Side-chain replacements in a minibinder against an ester cyclase

The target is an ester cyclase from Pseudomonadota.

Target sequence: MSVNLSEIYRNYIACLNRQDWPNLGRFVDEDVHYNGAYVGLSGYRNMLAGDFLAIPDLRFDISLLICQPPHVASRLQFDCTPKGMLFGMPVNGRRVQFSENVFYEFRDARIRSVWSIIDKAAIAAQL

Starting binder sequence: MTKEEKREYNERHIAQYEFFIEKLSKMLKEGSENGSFSEEIIKIVEKLLEELKKQYKEFLEYIKKQ

Here is the predicted structure of the unmutated complex.
């Protein structure tokens, strides 16, 4: 029976939305890379936890999902209120909508590599 | 961000857009040709690819105006 990456990915996103950091390692490889750089599970967890501190109403919403093992491509939609700077832009409590396009490579049913693109132009246009 | 940091960030985003477009195009071609993608999945990949290309075009215009 093949691994169902669609189900695993949806459970991973649910884990993020619950801020269930102790269980992140069920979905993310210990040596995960982000945008070509090694960050490891602890670095990845710290980055995500920091995102929720900076954006208390942050929620990951899957708008498109494509699975072709070992890869997943997704689009995530955000409708949130960053308290201060977001990706170098002074959002400062303004409610913004934007998307993120993410490409993943899985290994042993865990995310090994993440490539992320934020729609920065869309955020800038709302400021 | 400094001017140099902004330029480097923009160059990385360009490379990432081109990488994603290439990877999604490959997924669409392979899934379509080998029958692994249903008609519904083909539509989803096509939609994601078209929206990604649109975002890339908008990003290029955004960095021209910086």
């Amino acid at each position: 029976m093949s691994v169902n990456l669609s189900e695993i990915y949806r459970n991973y996103i649910a884990c993020l939305n619950r801020q269930d950091w102790p269980n992140l390692g069920r979905f993310v490889d210990e040596d995960v890379h982000y945008n070509g750089a090694y960050v490891g599970l602890s670095g990845y967890r710290n980055m995500l936890a920091g995102d929720f501190l900076a954006i208390p109403d942050l929620r990951f919403d899957i708008s498109l999902l494509i699975c072709q093992p070992p890869h997943v491509a997704s689009r995530l939609q955000f409708d949130c209120t960053p308290k201060g700077m977001l990706f170098g832009m002074p959002v400062n409590g303004r409610r913004v909508q934007f998307s993120e396009n993410v490409f993943y490579e899985f290994r042993d049913a865990r995310i090994r590599s993440v490539w992320s693109i934020i729609d920065k132009a869309a955020i800038a246009a709302q400021l | 961000m400094t001017k140099e940091e902004k330029r480097e960030y923009n160059e990385r985003h360009i490379a990432q857009y081109e990488f994603f477009i290439e990877k999604l195009s490959k997924m669409l071609k392979e899934g379509s040709e080998n029958g692994s993608f249903s008609e519904e999945i083909i539509k989803i990949v096509e939609k994601l690819l078209e929206e990604l290309k649109k975002q890339y075009k908008e990003f290029l215009e955004y960095i021209k105006k910086q």

All structures and binding outcomes here are computed predictions, not measurements.

1. The first candidate carries Q16->E in the binder's first helix, where glutamine hydrogen-bonds to target N35 and rests against target I117. The change seems to hurt predicted binding, so the starting design remains the current lead. The glutamate only grazes target N35, I117 and K120, although binder M27 gains contact with target H71. The site probably suits a neutral amide, which can donate a hydrogen bond where a carboxylate cannot.

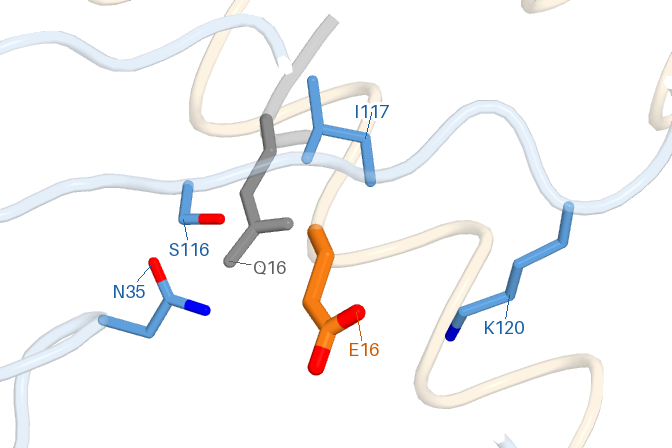
Binder Q16->E beside target N35, S116, I117 and K120, with the old side chain gray, the new one orange and target residues blue. Each close-up shows one of several predicted models, with close polar atoms joined by dashes; the text follows the consensus of the predictions, so the two can differ.

2. H13->D replaces a first-helix histidine that only brushes target I117 and I118. The modelled complex is likely far tighter than with the current lead, and this candidate takes over. The aspartate lies against target I117 and K120 and forms a salt bridge with the lysine. Elsewhere, binder M27 reaches target A73, and binder Y9 leaves target K120. A short acid facing a positive charge plausibly puts an underused position to work.

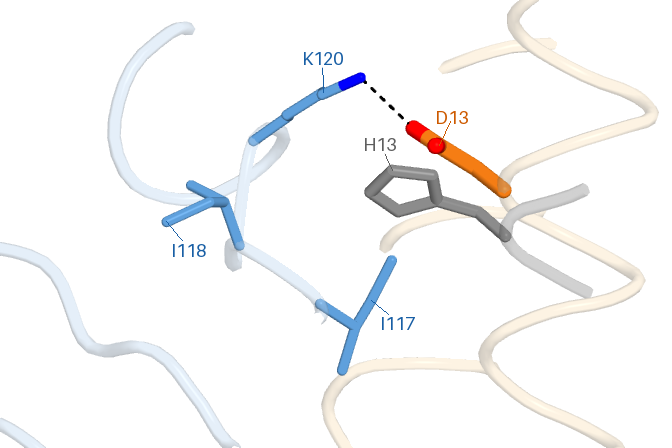
Binder H13->D with target I117, I118 and K120.

3. Y9->E lies a turn earlier in the same helix, where tyrosine now has no steady contact with the target. The variant is predicted to bind more tightly and becomes the current lead. The glutamate forms its own salt bridge with target K120. The benefit could come from that pairing or from exchanging an idle aromatic ring for a flexible polar side chain.

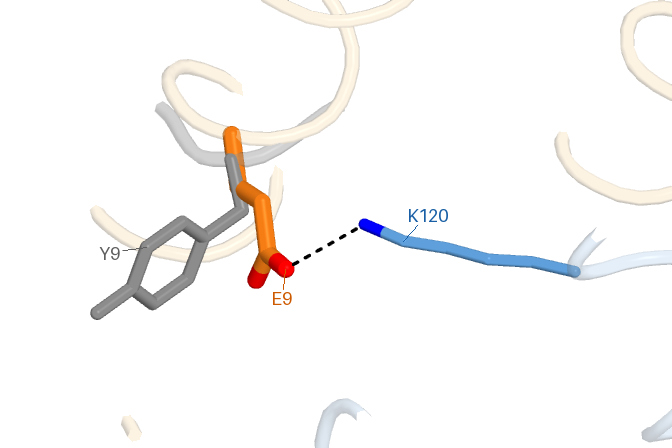
Binder Y9->E with target K120.

4. F37->L alters the loop between the binder's helices, where phenylalanine leans on target Q68. Its computed effect on binding is unfavorable, and F37 stays. Leucine still touches target Q68, so the contacts alone do not explain the loss. The broad ring may simply cover this surface better.

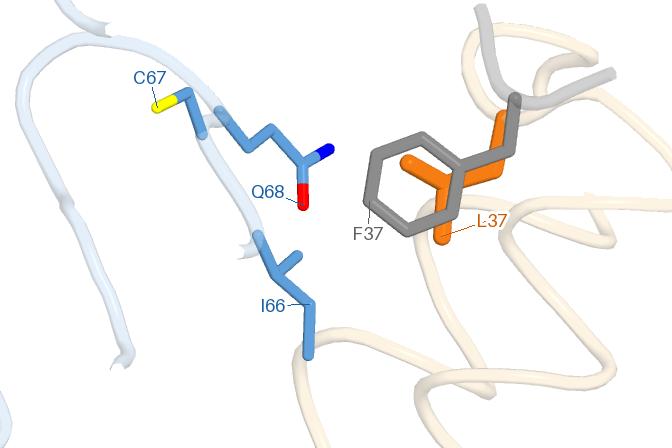
Binder F37->L with target I66, C67 and Q68.

5. This candidate combines M27->L in the first helix with L52->W in the second. The methionine touches target I66, Q68 and F103, with a backbone hydrogen bond to Q68, while binder L52 meets target N101. The pair seems to hurt predicted binding badly and is dropped. Binder L27 keeps only its packing against target Q68. The tryptophan touches and hydrogen-bonds to target N101, and binder F20 gains target W115, S116 and I117. Lost methionine contacts or tryptophan's bulk could be responsible, but the two cannot be separated.

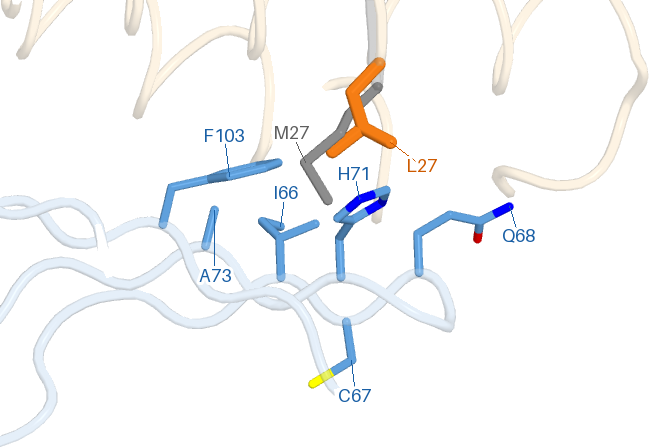
Binder M27->L with target I66, C67, Q68, H71, A73 and F103.

6. K23->L replaces a first-helix lysine that lies against target F103. The modelled complex is likely looser than with the current lead, which keeps its lysine. Leucine also reaches target F103, and binder F20 gains target W115, S116 and I117, but binder M27 loses target Q68. That shift may outweigh any benefit from a more hydrophobic side chain.

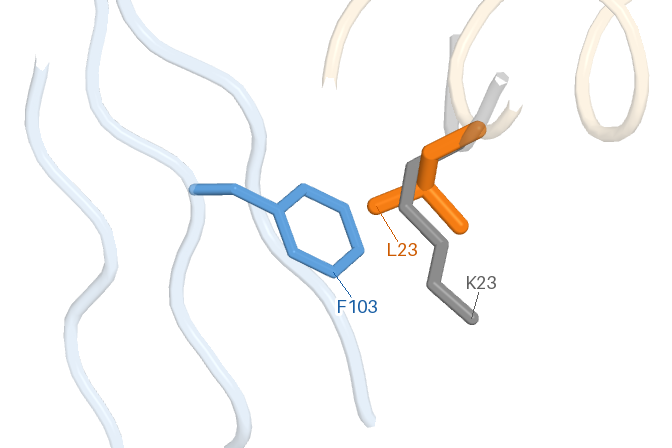
Binder K23->L with target F103.

7. D13->W exchanges the first-helix aspartate that touches target I117 and pairs with target K120. The variant is predicted to bind far less tightly than the current lead and is set aside. Tryptophan spreads over target F87, I117, I118 and K120, but the salt bridge disappears, as does the hydrogen bond from binder Q16 to the backbone of target S116. Wider contact apparently cannot repay the loss of these polar interactions.

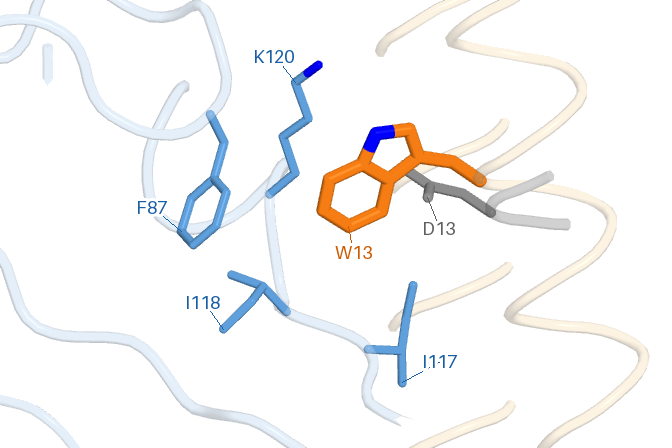
Binder D13->W with target F87, I117, I118 and K120.

8. Q55->D sits in the second helix, where glutamine hydrogen-bonds to target S99, N101 and D119. Its computed effect on binding is favorable, and it joins the current lead. Aspartate keeps the bonds to target S99 and N101 and adds a salt bridge with target R75, which probably outweighs having the like charge of target D119 nearby. The first helix may contribute too, as binder Q16 and F20 gain target W115 and binder F19 gains target F103.

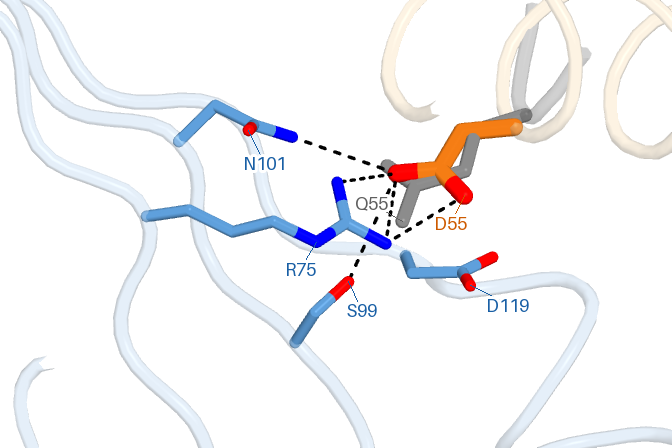
Binder Q55->D with target R75, S99, N101 and D119.

9. L48->P replaces a second-helix leucine nestled among target L64, I66, A73 and R75. The change seems to hurt predicted binding severely, so leucine stays. Proline reaches only target L64 and I66, and binder Q16, I44 and K47 lose contacts as well. Proline lacks the backbone amide hydrogen that a helix relies on, so it probably distorts the segment that holds these second-helix side chains against the target.

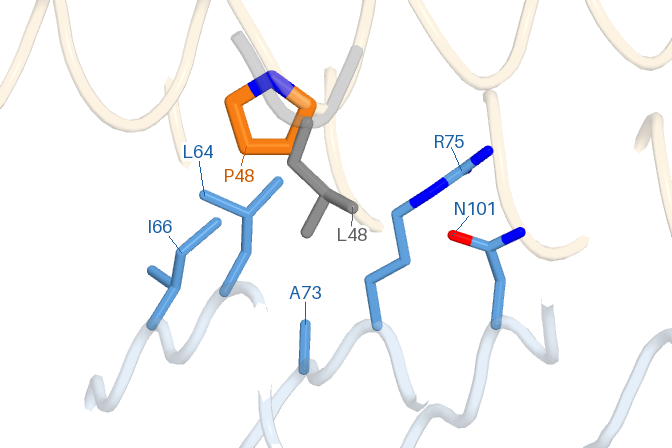
Binder L48->P with target L64, I66, A73, R75 and N101.

10. F19->L changes a first-helix ring that touches target F103 and W115. The modelled complex is likely about as tight as with the current lead, which is retained. Leucine holds on to target W115 alone, while binder K23 gains contact with that tryptophan and binder Q16 loses it. A smaller hydrophobic side chain appears sufficient here.

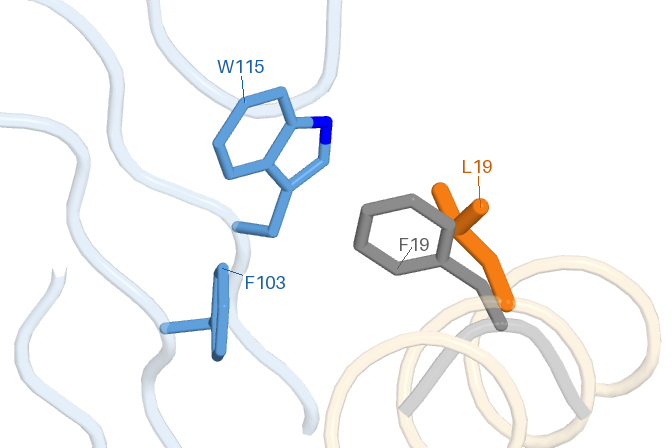
Binder F19->L with target F103 and W115.

11. E51->D shortens a second-helix acid that rests on target R75 and forms a salt bridge with it. The variant is predicted to bind about as tightly as the current lead and is not carried forward. Aspartate still touches the arginine but loses the bridge, and binder L48 loses target I66. The bridge may be dispensable because binder D55 already offers target R75 a negative partner.

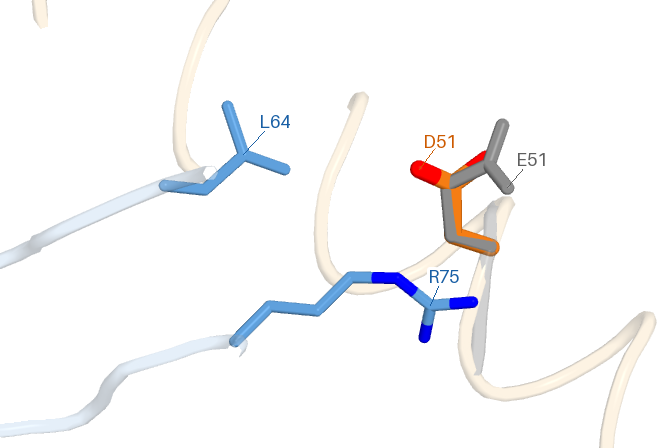
Binder E51->D with target L64 and R75.

12. E9->Q and K23->F arrive together in the first helix, where the glutamate pairs with target K120 and the lysine contacts target F103. Their computed effect on binding is essentially null, and neither is kept. Glutamine scarcely reaches target K120, phenylalanine touches target H71 and F103, and binder F19 loses target W115. Both replacements may be neutral, or small effects may cancel.

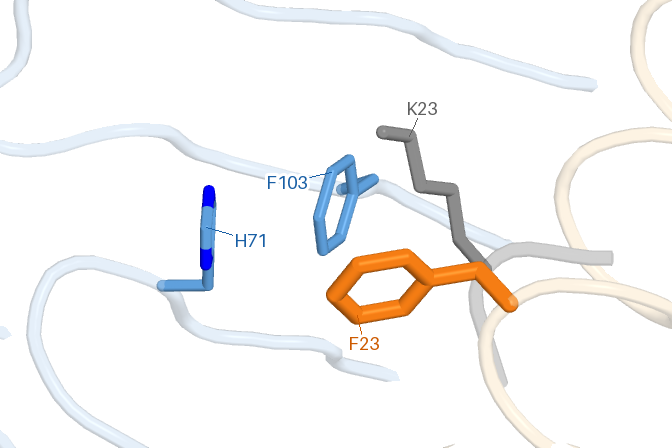
Binder K23->F with target H71 and F103.

13. This candidate pairs D13->E with M27->Y, both in the first helix. The aspartate touches target I117 and bridges to target K120, while the methionine lies across target I66, Q68 and F103. Together the changes seem to hurt predicted binding greatly, and the current lead stands. Glutamate preserves the salt bridge, but tyrosine misses target F103, which also loses binder F19 and meets binder L24 instead. A rigid ring may fit poorly where methionine can bend, although the longer acid could share the blame.

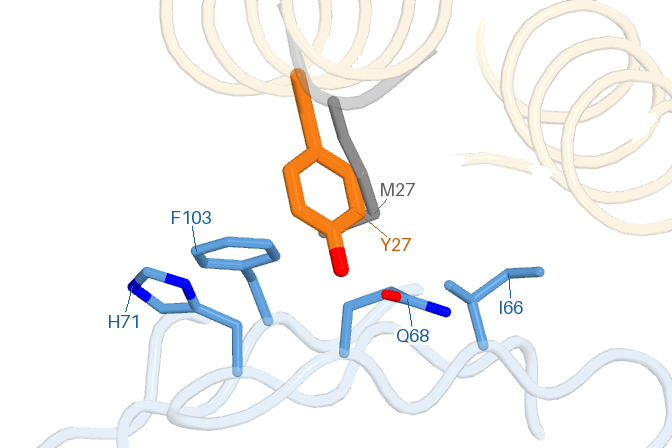
Binder M27->Y with target I66, Q68, H71 and F103.

14. Y62->I falls near the end of the second helix, where tyrosine covers A121 and A124 on a target helix. The modelled complex is likely looser than with the current lead, so tyrosine remains. Isoleucine reaches only target A121. Meanwhile binder D55 comes into contact with target D119, and binder Q16 loses target W115. The cost may lie in the reduced coverage or in these accompanying shifts, one of which brings two acids together.

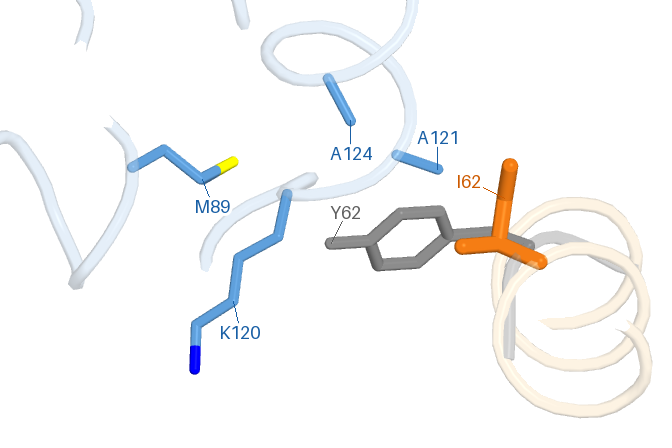
Binder Y62->I with target M89, K120, A121 and A124.

15. F20->L and E58->K place one replacement in each helix. The phenylalanine spans target N101, V102, F103, W115, S116 and I117, and the glutamate sits near the like charge of target D119. The variant is predicted to bind more tightly, and both replacements enter the current lead. Leucine keeps target F103, W115 and I117, while lysine forms a salt bridge with target D119. Turning repulsion into attraction is a plausible cause, but neither replacement is tested alone, so neither can take the credit.

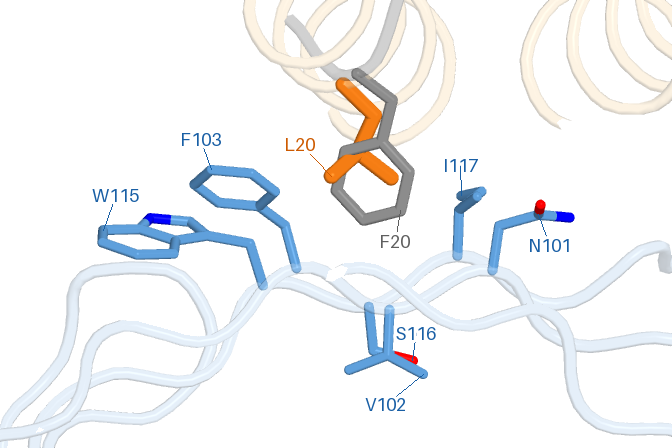
Binder F20->L with target N101, V102, F103, W115, S116 and I117.

16. Y62->I returns, now in a binder carrying L20 and K58, with the tyrosine still covering target A121 and A124. Its computed effect on binding is about null, and it is not adopted. Isoleucine again touches only target A121, but this time no other contacts shift. Losing target A124 therefore seems not to be costly in itself, and the same replacement can fare differently as its surroundings change.

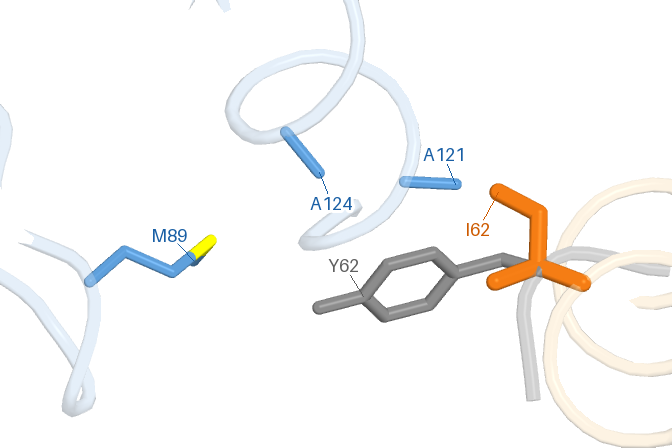
Binder Y62->I with target M89, A121 and A124.

17. L48->E puts an acid in the second helix where leucine touches target L64, A73 and R75. The change seems to do next to nothing to predicted binding, and leucine is retained. Glutamate keeps target L64 and R75, adding a salt bridge to the arginine and a hydrogen bond to target N101. These gains may offset lost packing, including that of binder K47 on target L64 and binder E51 on target R75. This tolerance supports the idea that proline's problem is its backbone.

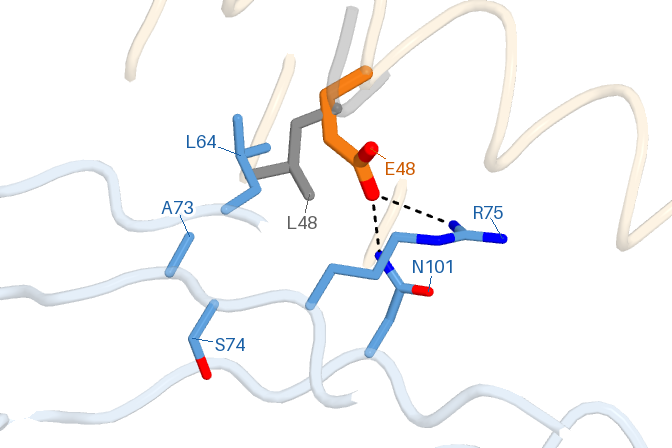
Binder L48->E with target L64, A73, S74, R75 and N101.

18. E9->Q now appears alone, replacing the first-helix glutamate that pairs with target K120. The modelled complex is likely no different in strength from that of the current lead, so glutamate stays. Glutamine makes only glancing contact with the lysine. The salt bridge thus appears to add little, perhaps because binder D13 already serves target K120, and the earlier gain from Y9->E may owe more to removing tyrosine.

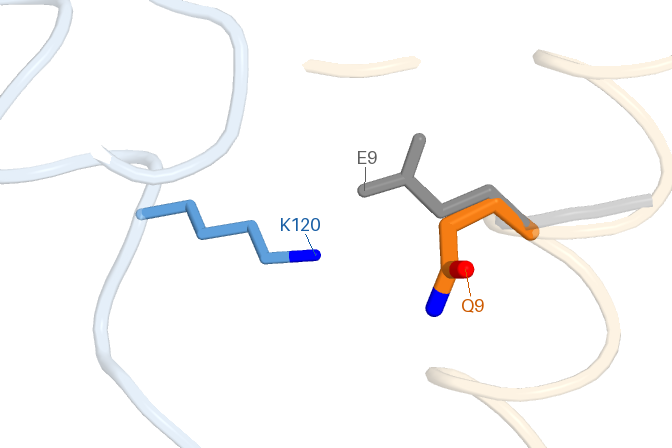
Binder E9->Q with target K120.

The best design overall is candidate 15, which carries Y9->E, H13->D, F20->L, Q55->D and E58->K. It is predicted to bind far better than the starting design, and its interface is modelled with confidence.

Final binder sequence: MTKEEKREENERDIAQYEFLIEKLSKMLKEGSENGSFSEEIIKIVEKLLEELKKDYKKFLEYIKKQ

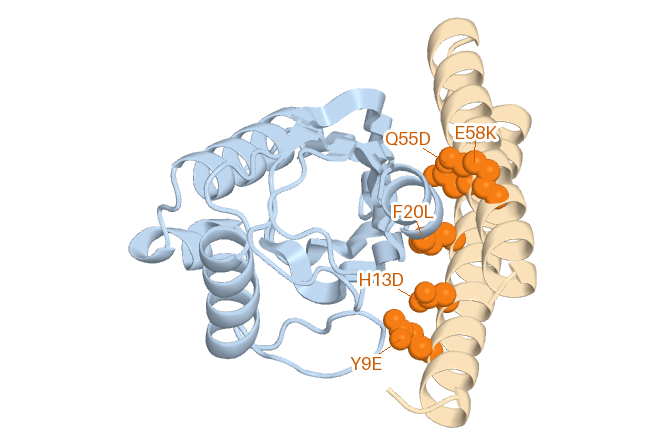
The whole final complex, with the target pale blue, the binder pale orange and side chains that differ from the start as orange spheres.

Against this target, the predictions favor two helices that combine hydrophobic packing on the target's strands with well-placed charges. The clearest preferences are aspartate at binder position 13, facing target K120, and aspartate at binder position 55, among target R75, S99 and N101. Binder position 16 does better with glutamine than glutamate beside target N35. Binder K58, opposite target D119, is favored together with binder L20 over target F103, W115 and I117.

The predictions also favor keeping binder K23 against target F103 and binder F37 against target Q68. Flexible binder M27 looks worth preserving too, though it is only ever replaced alongside another residue. Other binder positions allow more freedom: 9 accepts glutamate or glutamine, 19 phenylalanine or leucine, 48 leucine or glutamate, and 51 either acid, while tyrosine is the safer choice at 62. The binder replacements that the predictions most clearly disfavor are tryptophan at 13, which trades polar pairing for bulk, and proline within the helix at 48.